Q: The target is the mRNA interferase YoeB from the Parcubacteria group.

Target sequence: MTVYYHPHFQRSWRRLDRQIRERVEEKVALFRRDPFHIRLDTHRLHGKLKRFWSFSVDGRYRILFEFLDKTKTEAVFLDVGDHRIYR

Starting minibinder: SKDRKYALQLLDMFIDAAEDDPKAYSQLKEAYDKLKKYKGDGEEEDKDIFKAHDLFHDLFNNNPGLREKIREKFPHPMQ

A: All structures and binding effects discussed here are computed, not measured.

Q: Binder Gln9 touches target His6 and His8, and binder Met78 rests on target Trp13. Does Q9L/M78F improve affinity?

A: Yes, predicted affinity is better, making this the current lead. Leu9 keeps the same partners, while Phe78 adds target Tyr5, Glu25 and Val28. The ring probably covers that patch better, though either replacement could contribute.

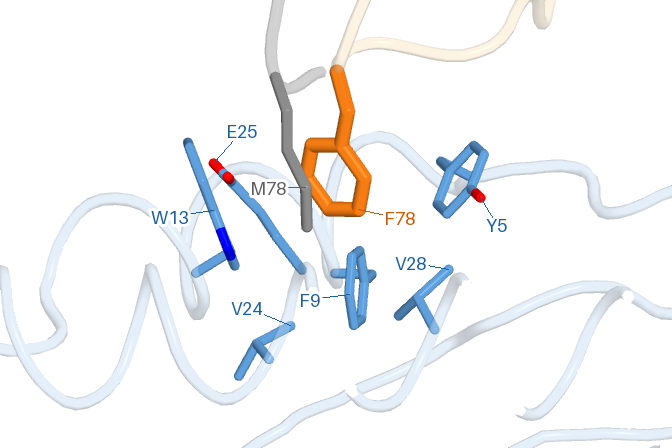
M78F (old side chain gray, new orange) among target residues in blue, including Tyr5, Trp13 and Val28. Here and below, any dashes link polar atoms that lie close in one sampled model; the discussion ignores those that don't recur across predictions.

Q: Binder Lys2 hydrogen-bonds to the target's Ile85 backbone, and binder Asp3 touches target Lys48. Does K2L/D3L impair binding?

A: No, predicted binding is intact, and the current lead stays. Both leucines reach target Leu49, perhaps offsetting the lost hydrogen bond.

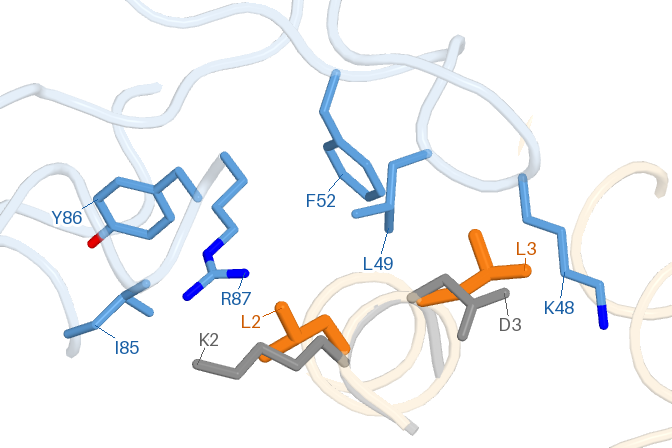
K2L/D3L near target Lys48, Leu49 and Ile85.

Q: Does K2H/F50Y, changing that lysine and the phenylalanine against target Lys50, weaken binding?

A: No, modelled binding looks unaffected. His2 keeps the backbone bond and adds target Leu49, while Tyr50 shifts to target Arg51, with no evident net benefit.

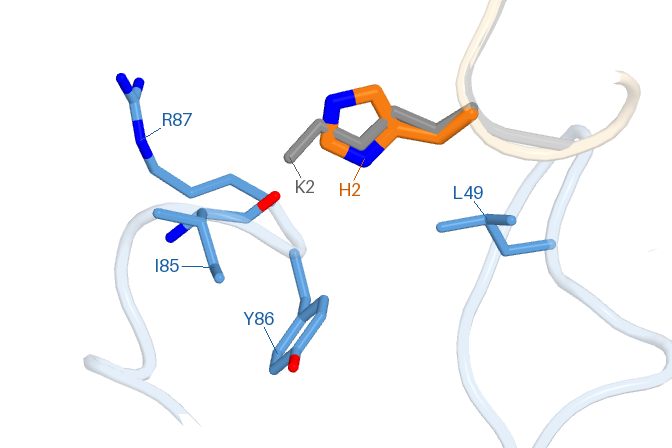
K2H beside target Leu49 and Ile85.

Q: Binder Met13 contacts target Tyr4, His6 and Val76; binder Asn61 hydrogen-bonds to the target's Leu68 backbone. Does M13A/N61F improve affinity?

A: No, predicted affinity is far poorer. Ala13 only grazes target His6, and Phe61 finds no stable partner. Lost packing and the missing hydrogen bond may both matter.

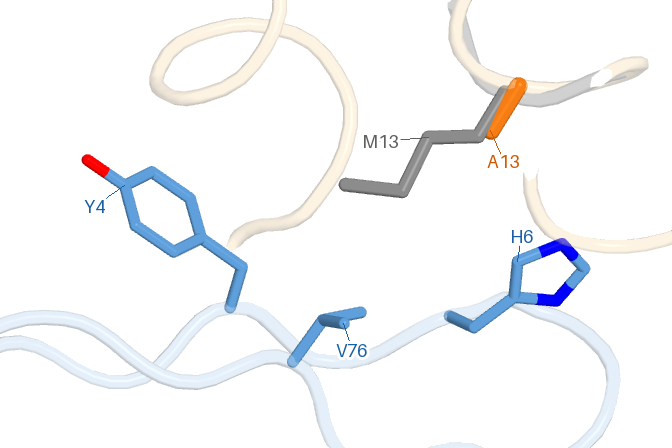
M13A facing target Tyr4, His6 and Val76.

Q: Binder His53 touches target Arg51 and Phe52 and hydrogen-bonds to Glu66; binder Phe60 lies against target Tyr4, Leu68 and Glu74. Does H53Q/F60V impair binding?

A: Yes, binding is predicted to suffer. Gln53 retains only target Arg51, and Val60 only target Leu68, which likely loosens the grip of the binder's third helix.

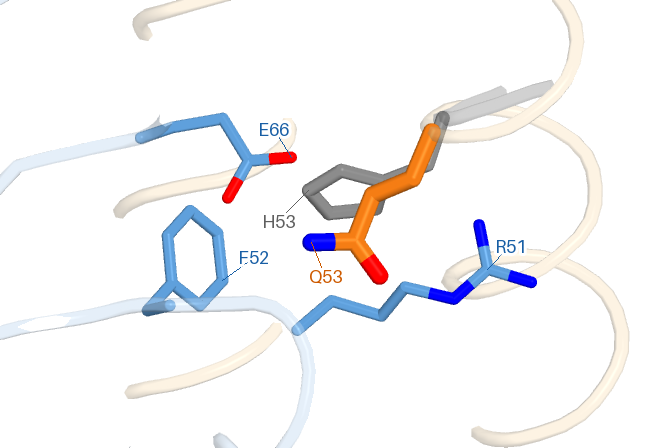
H53Q near target Arg51, Phe52 and Glu66.

Q: Binder Phe50 touches target Lys50, and binder His76 hydrogen-bonds to target Tyr5. Does F50E/H76K weaken binding?

A: No, computed binding is about the same. Glu50 forms a salt bridge with target Arg51, and Lys76 touches target Tyr5 without the bond. Other salt bridges come and go, so the changes may cancel.

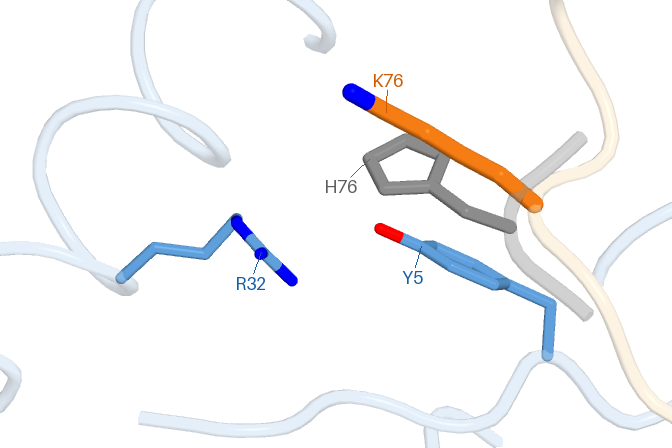
H76K with target Tyr5 and Arg32.

Q: In the binder's first helix, Leu9 meets target His6 and His8, and Leu10 meets target Val76 and Leu78. Does L9F/L10T give better affinity?

A: No, predicted affinity is far poorer. No reliable bound arrangement emerges, so contacts cannot explain it. Small, polar threonine may suit that hydrophobic strand poorly, or phenylalanine may crowd its neighbors.

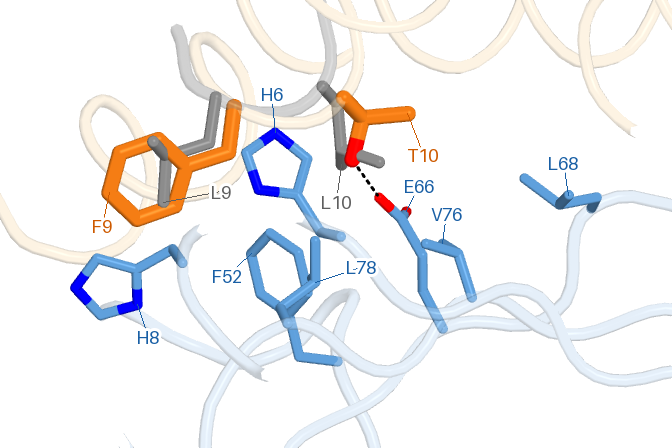
L9F/L10T with target His6, His8, Val76 and Leu78.

Q: Binder Lys5 touches target His8, and binder Asp41 pairs with target Lys48. Does K5G/D41E impair binding?

A: No, binding is expected to hold. Gly5 gives up an apparently dispensable contact, while Glu41 preserves the loop's negative charge and salt bridge.

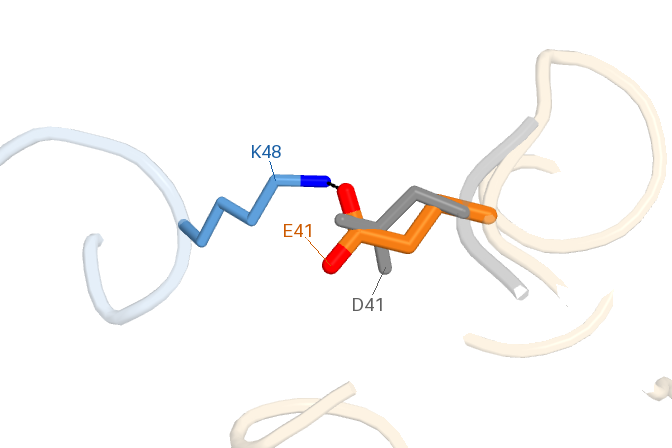
D41E beside target Lys48.

Q: Does D3V/F60R, replacing the aspartate at target Lys48 and the ring spanning target Tyr4, Leu68 and Glu74, weaken binding?

A: Yes, in the prediction it does. Val3 adds target Leu49, and Arg60 forms a salt bridge with target Glu74 but leaves Tyr4. A charge pair seems a poor substitute for the ring's packing.

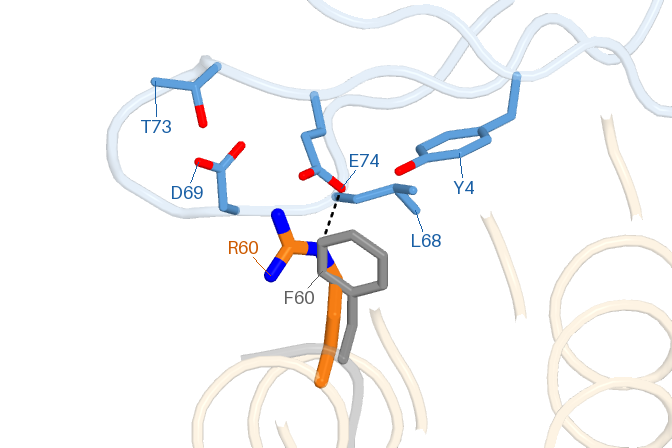
F60R near target Tyr4, Leu68 and Glu74.

Q: Binder His53 and Asn61 hydrogen-bond to target Glu66 and the Leu68 backbone, respectively. Does H53E/N61Y improve affinity?

A: No, computed affinity is poorer. Glu53 pairs with target Arg51 but sits near target Glu66, probably repelling it. Tyr61 makes no lasting contact.

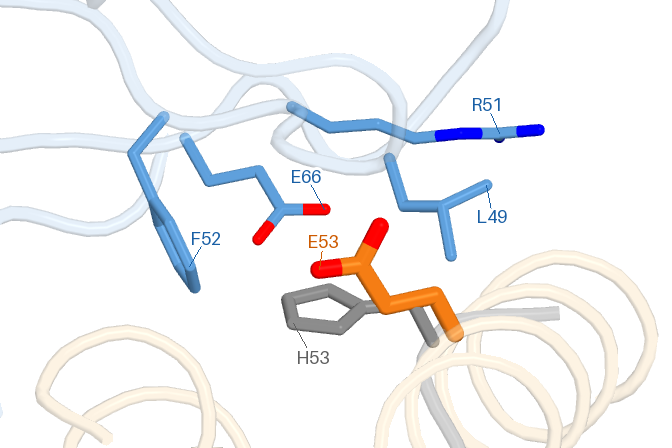
H53E with target Arg51 and Glu66.

Q: Binder Tyr6 nestles against target Phe52, Leu64 and Leu78 and hydrogen-bonds to Asp79. Does Y6F/F60L, which also removes the ring at target Tyr4, impair binding?

A: Yes, predicted binding is severely impaired. Phe6 keeps the packing but lacks the bonding hydroxyl, and Leu60 reaches only target Leu68. Both losses plausibly count.

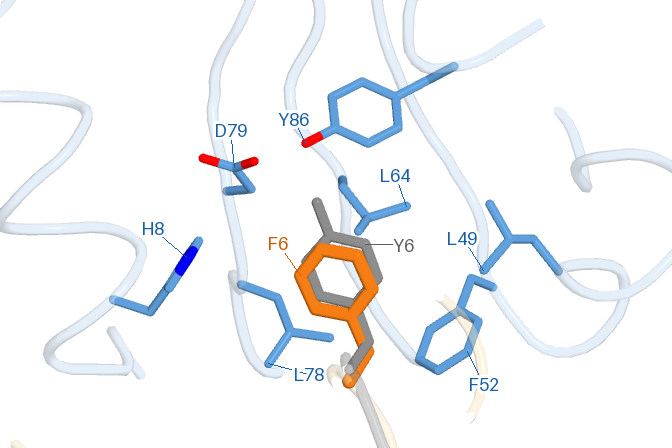
Y6F among target Phe52, Leu64, Leu78 and Asp79.

Q: Binder Phe50 rests on target Lys50, and binder Pro75 just brushes target Tyr5. Does F50E/P75S weaken binding?

A: No, it greatly strengthens predicted binding and becomes the current lead. Glu50 pairs with target Arg51. Ser75 makes little contact, but binder Phe74 gains a backbone hydrogen bond to target Tyr5, as do binder His76 and Phe78 to target Gln10. Since F50E/H76K is neutral, removing proline may help by letting the tail settle, though no variant isolates it.

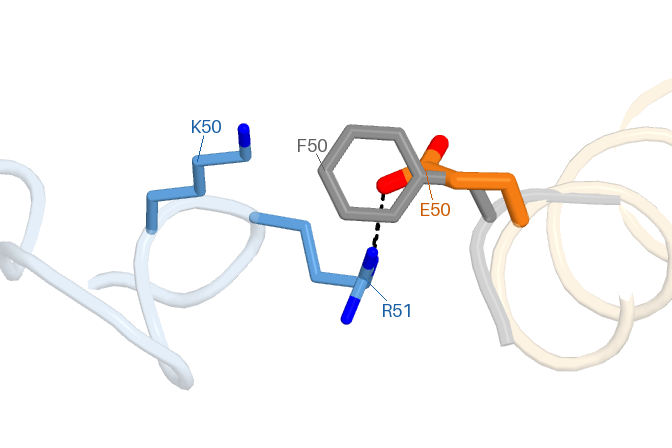
F50E beside target Lys50 and Arg51.

Q: Binder Leu9 contacts target His6 and His8, and binder Pro77 sits on target Tyr5. Does L9S/P77Y improve affinity?

A: No, modelled affinity is far poorer. Ser9 loses target His8 and Tyr77 has no consistent partner, suggesting looser packing in both helix and tail.

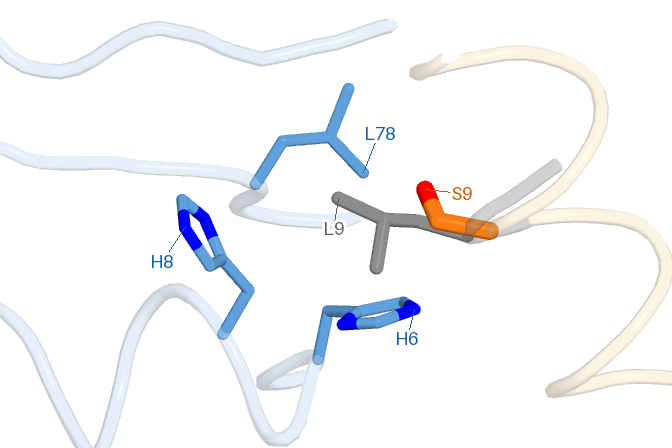
L9S near target His6 and His8.

Q: Binder Lys2 now only skims the target, while binder Phe60 still spans target Tyr4, Leu68 and Glu74. Does K2I/F60V impair binding?

A: Yes, computed binding is impaired. Ile2 meets target Leu49, but Val60 again keeps only target Leu68, the likelier cause.

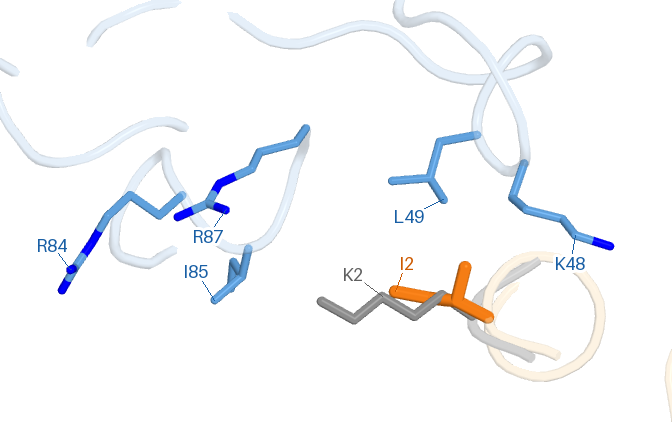
K2I near target Leu49, Ile85 and Arg87.

Q: Binder Asp3 touches target Lys48, and binder Phe56 covers target Glu66 and Leu68. Does D3A/F56I weaken binding?

A: No, predicted binding strengthens, and this variant becomes the current lead. Ala3 still touches target Lys48, while Ile56 scarcely reaches target Leu68. The contacts do not explain the gain.

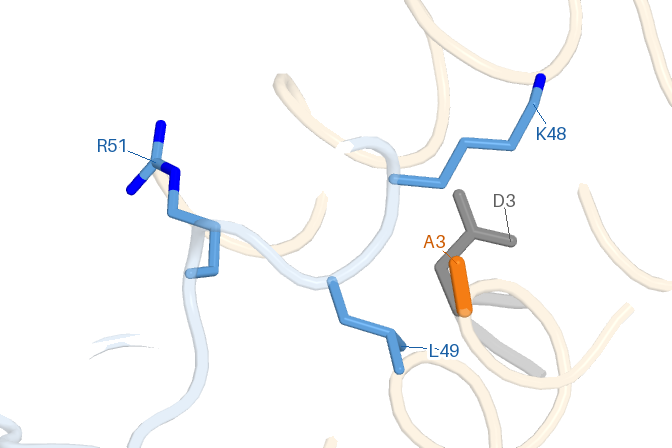
D3A with target Lys48, Leu49 and Arg51.

Q: Binder Lys2 now leans on target Arg87, and the binder's His76 backbone bonds to target Gln10. Does K2G/H76Y improve affinity?

A: No, predicted affinity is about equal, so the current lead stands. Gly2 makes only glancing contacts, and Tyr76 keeps the bond, presumably because it needs no particular side chain.

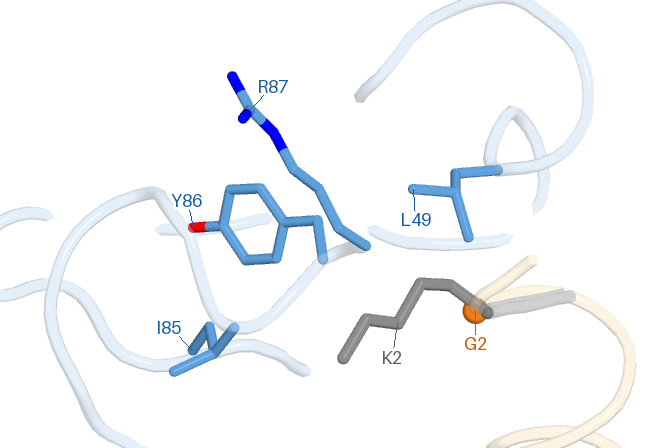
K2G near target Leu49, Tyr86 and Arg87.

Q: Binder Ala3 touches target Lys48; binder Asn61 engages target Leu68 and Asp69. Does A3L/N61H impair binding?

A: Yes, modelled binding is impaired. Leu3 adds target Leu49, but His61 disengages. Leucine at position 3 is tolerated in K2L/D3L, which points toward the loss of asparagine's hydrogen bond.

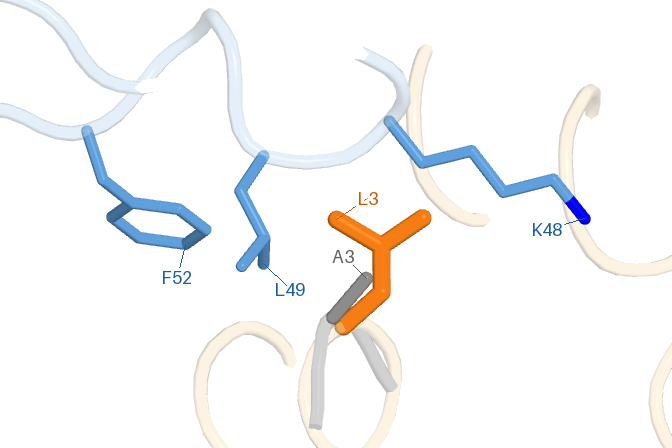
A3L beside target Lys48 and Leu49.

Q: Binder Phe74 touches target Pro7 and shares a backbone bond with target Tyr5. Does F60Y/F74L, which also alters the ring at target Tyr4, weaken binding?

A: Yes, predicted binding falls sharply. Tyr60 hydrogen-bonds to target Glu74 but leaves Tyr4. Leu74 touches target Tyr4 in place of its former partners, so the tail may lose an anchor.

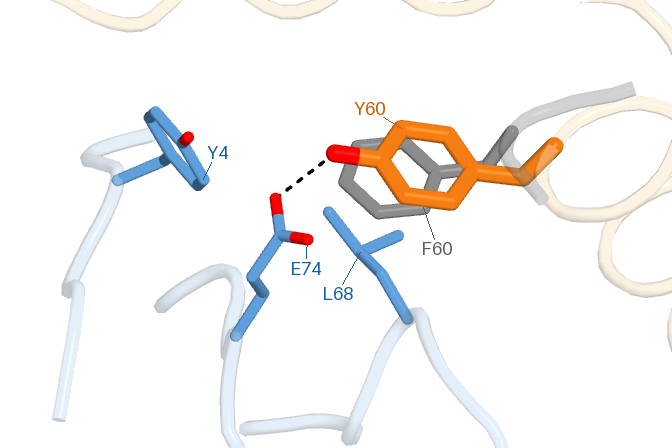
F60Y with target Tyr4, Leu68 and Glu74.

Q: Binder Tyr6 contacts target Phe52, Leu64, Leu78 and Asp79, and binder Pro77 touches target Tyr5. Does Y6N/P77V improve affinity?

A: No, expected affinity is poorer. Asn6 retains only target Phe52, probably being too small for the patch. Val77 touches target Tyr5 and Gln10, but the tail's backbone bonds to Gln10 disappear.

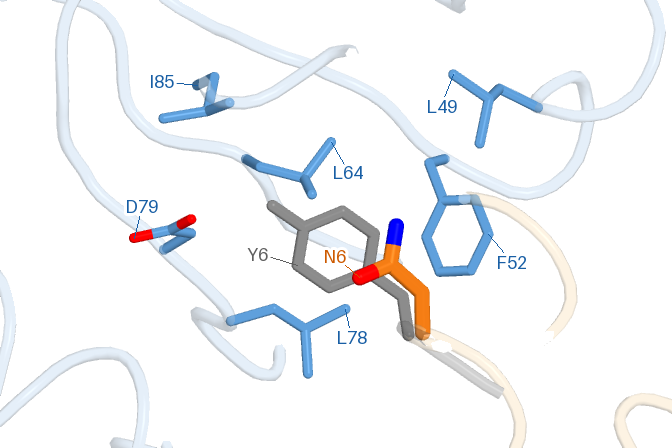
Y6N among target Phe52, Leu64, Leu78 and Asp79.

Q: Which design is best overall?

A: The one carrying D3A/Q9L/F50E/F56I/P75S/M78F, which is predicted to bind far better than the start.

Its sequence: SKARKYALLLLDMFIDAAEDDPKAYSQLKEAYDKLKKYKGDGEEEDKDIEKAHDLIHDLFNNNPGLREKIREKFSHPFQ

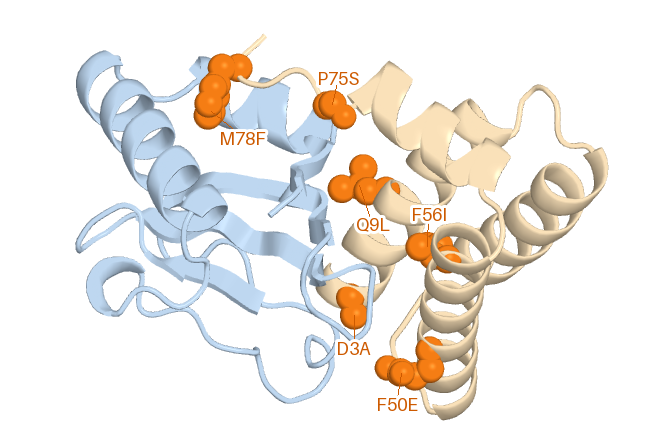
The final complex, with the target pale blue, the binder pale orange and side chains differing from the start as orange spheres.

Q: What does this target want from a binder?

A: Replacements come in pairs, so individual roles are inferred. In the binder's first helix, the predictions favor tyrosine at 6, combining ring packing with a hydrogen bond to target Asp79. Leucines at 9 and 10 and methionine at 13 cover target His6, His8, Val76 and Leu78.

In the third helix, they favor phenylalanine at 60, the only side chain tried there that reaches target Tyr4. Histidine at 53 and asparagine at 61 supply hydrogen bonds to target Glu66 and the Leu68 backbone, while acidic residues complement target Lys48 and Arg51.

Toward the tail, they favor binder Phe74, Ser75 and Pro77, a backbone able to bond with target Tyr5 and Gln10, and an aromatic ring at 78 against target Trp13.

Binder positions 2 and 5 look tolerant. The predictions argue against shrinking the first helix's packing residues, placing an acid beside target Glu66, replacing binder Phe60, or putting a ring at 61.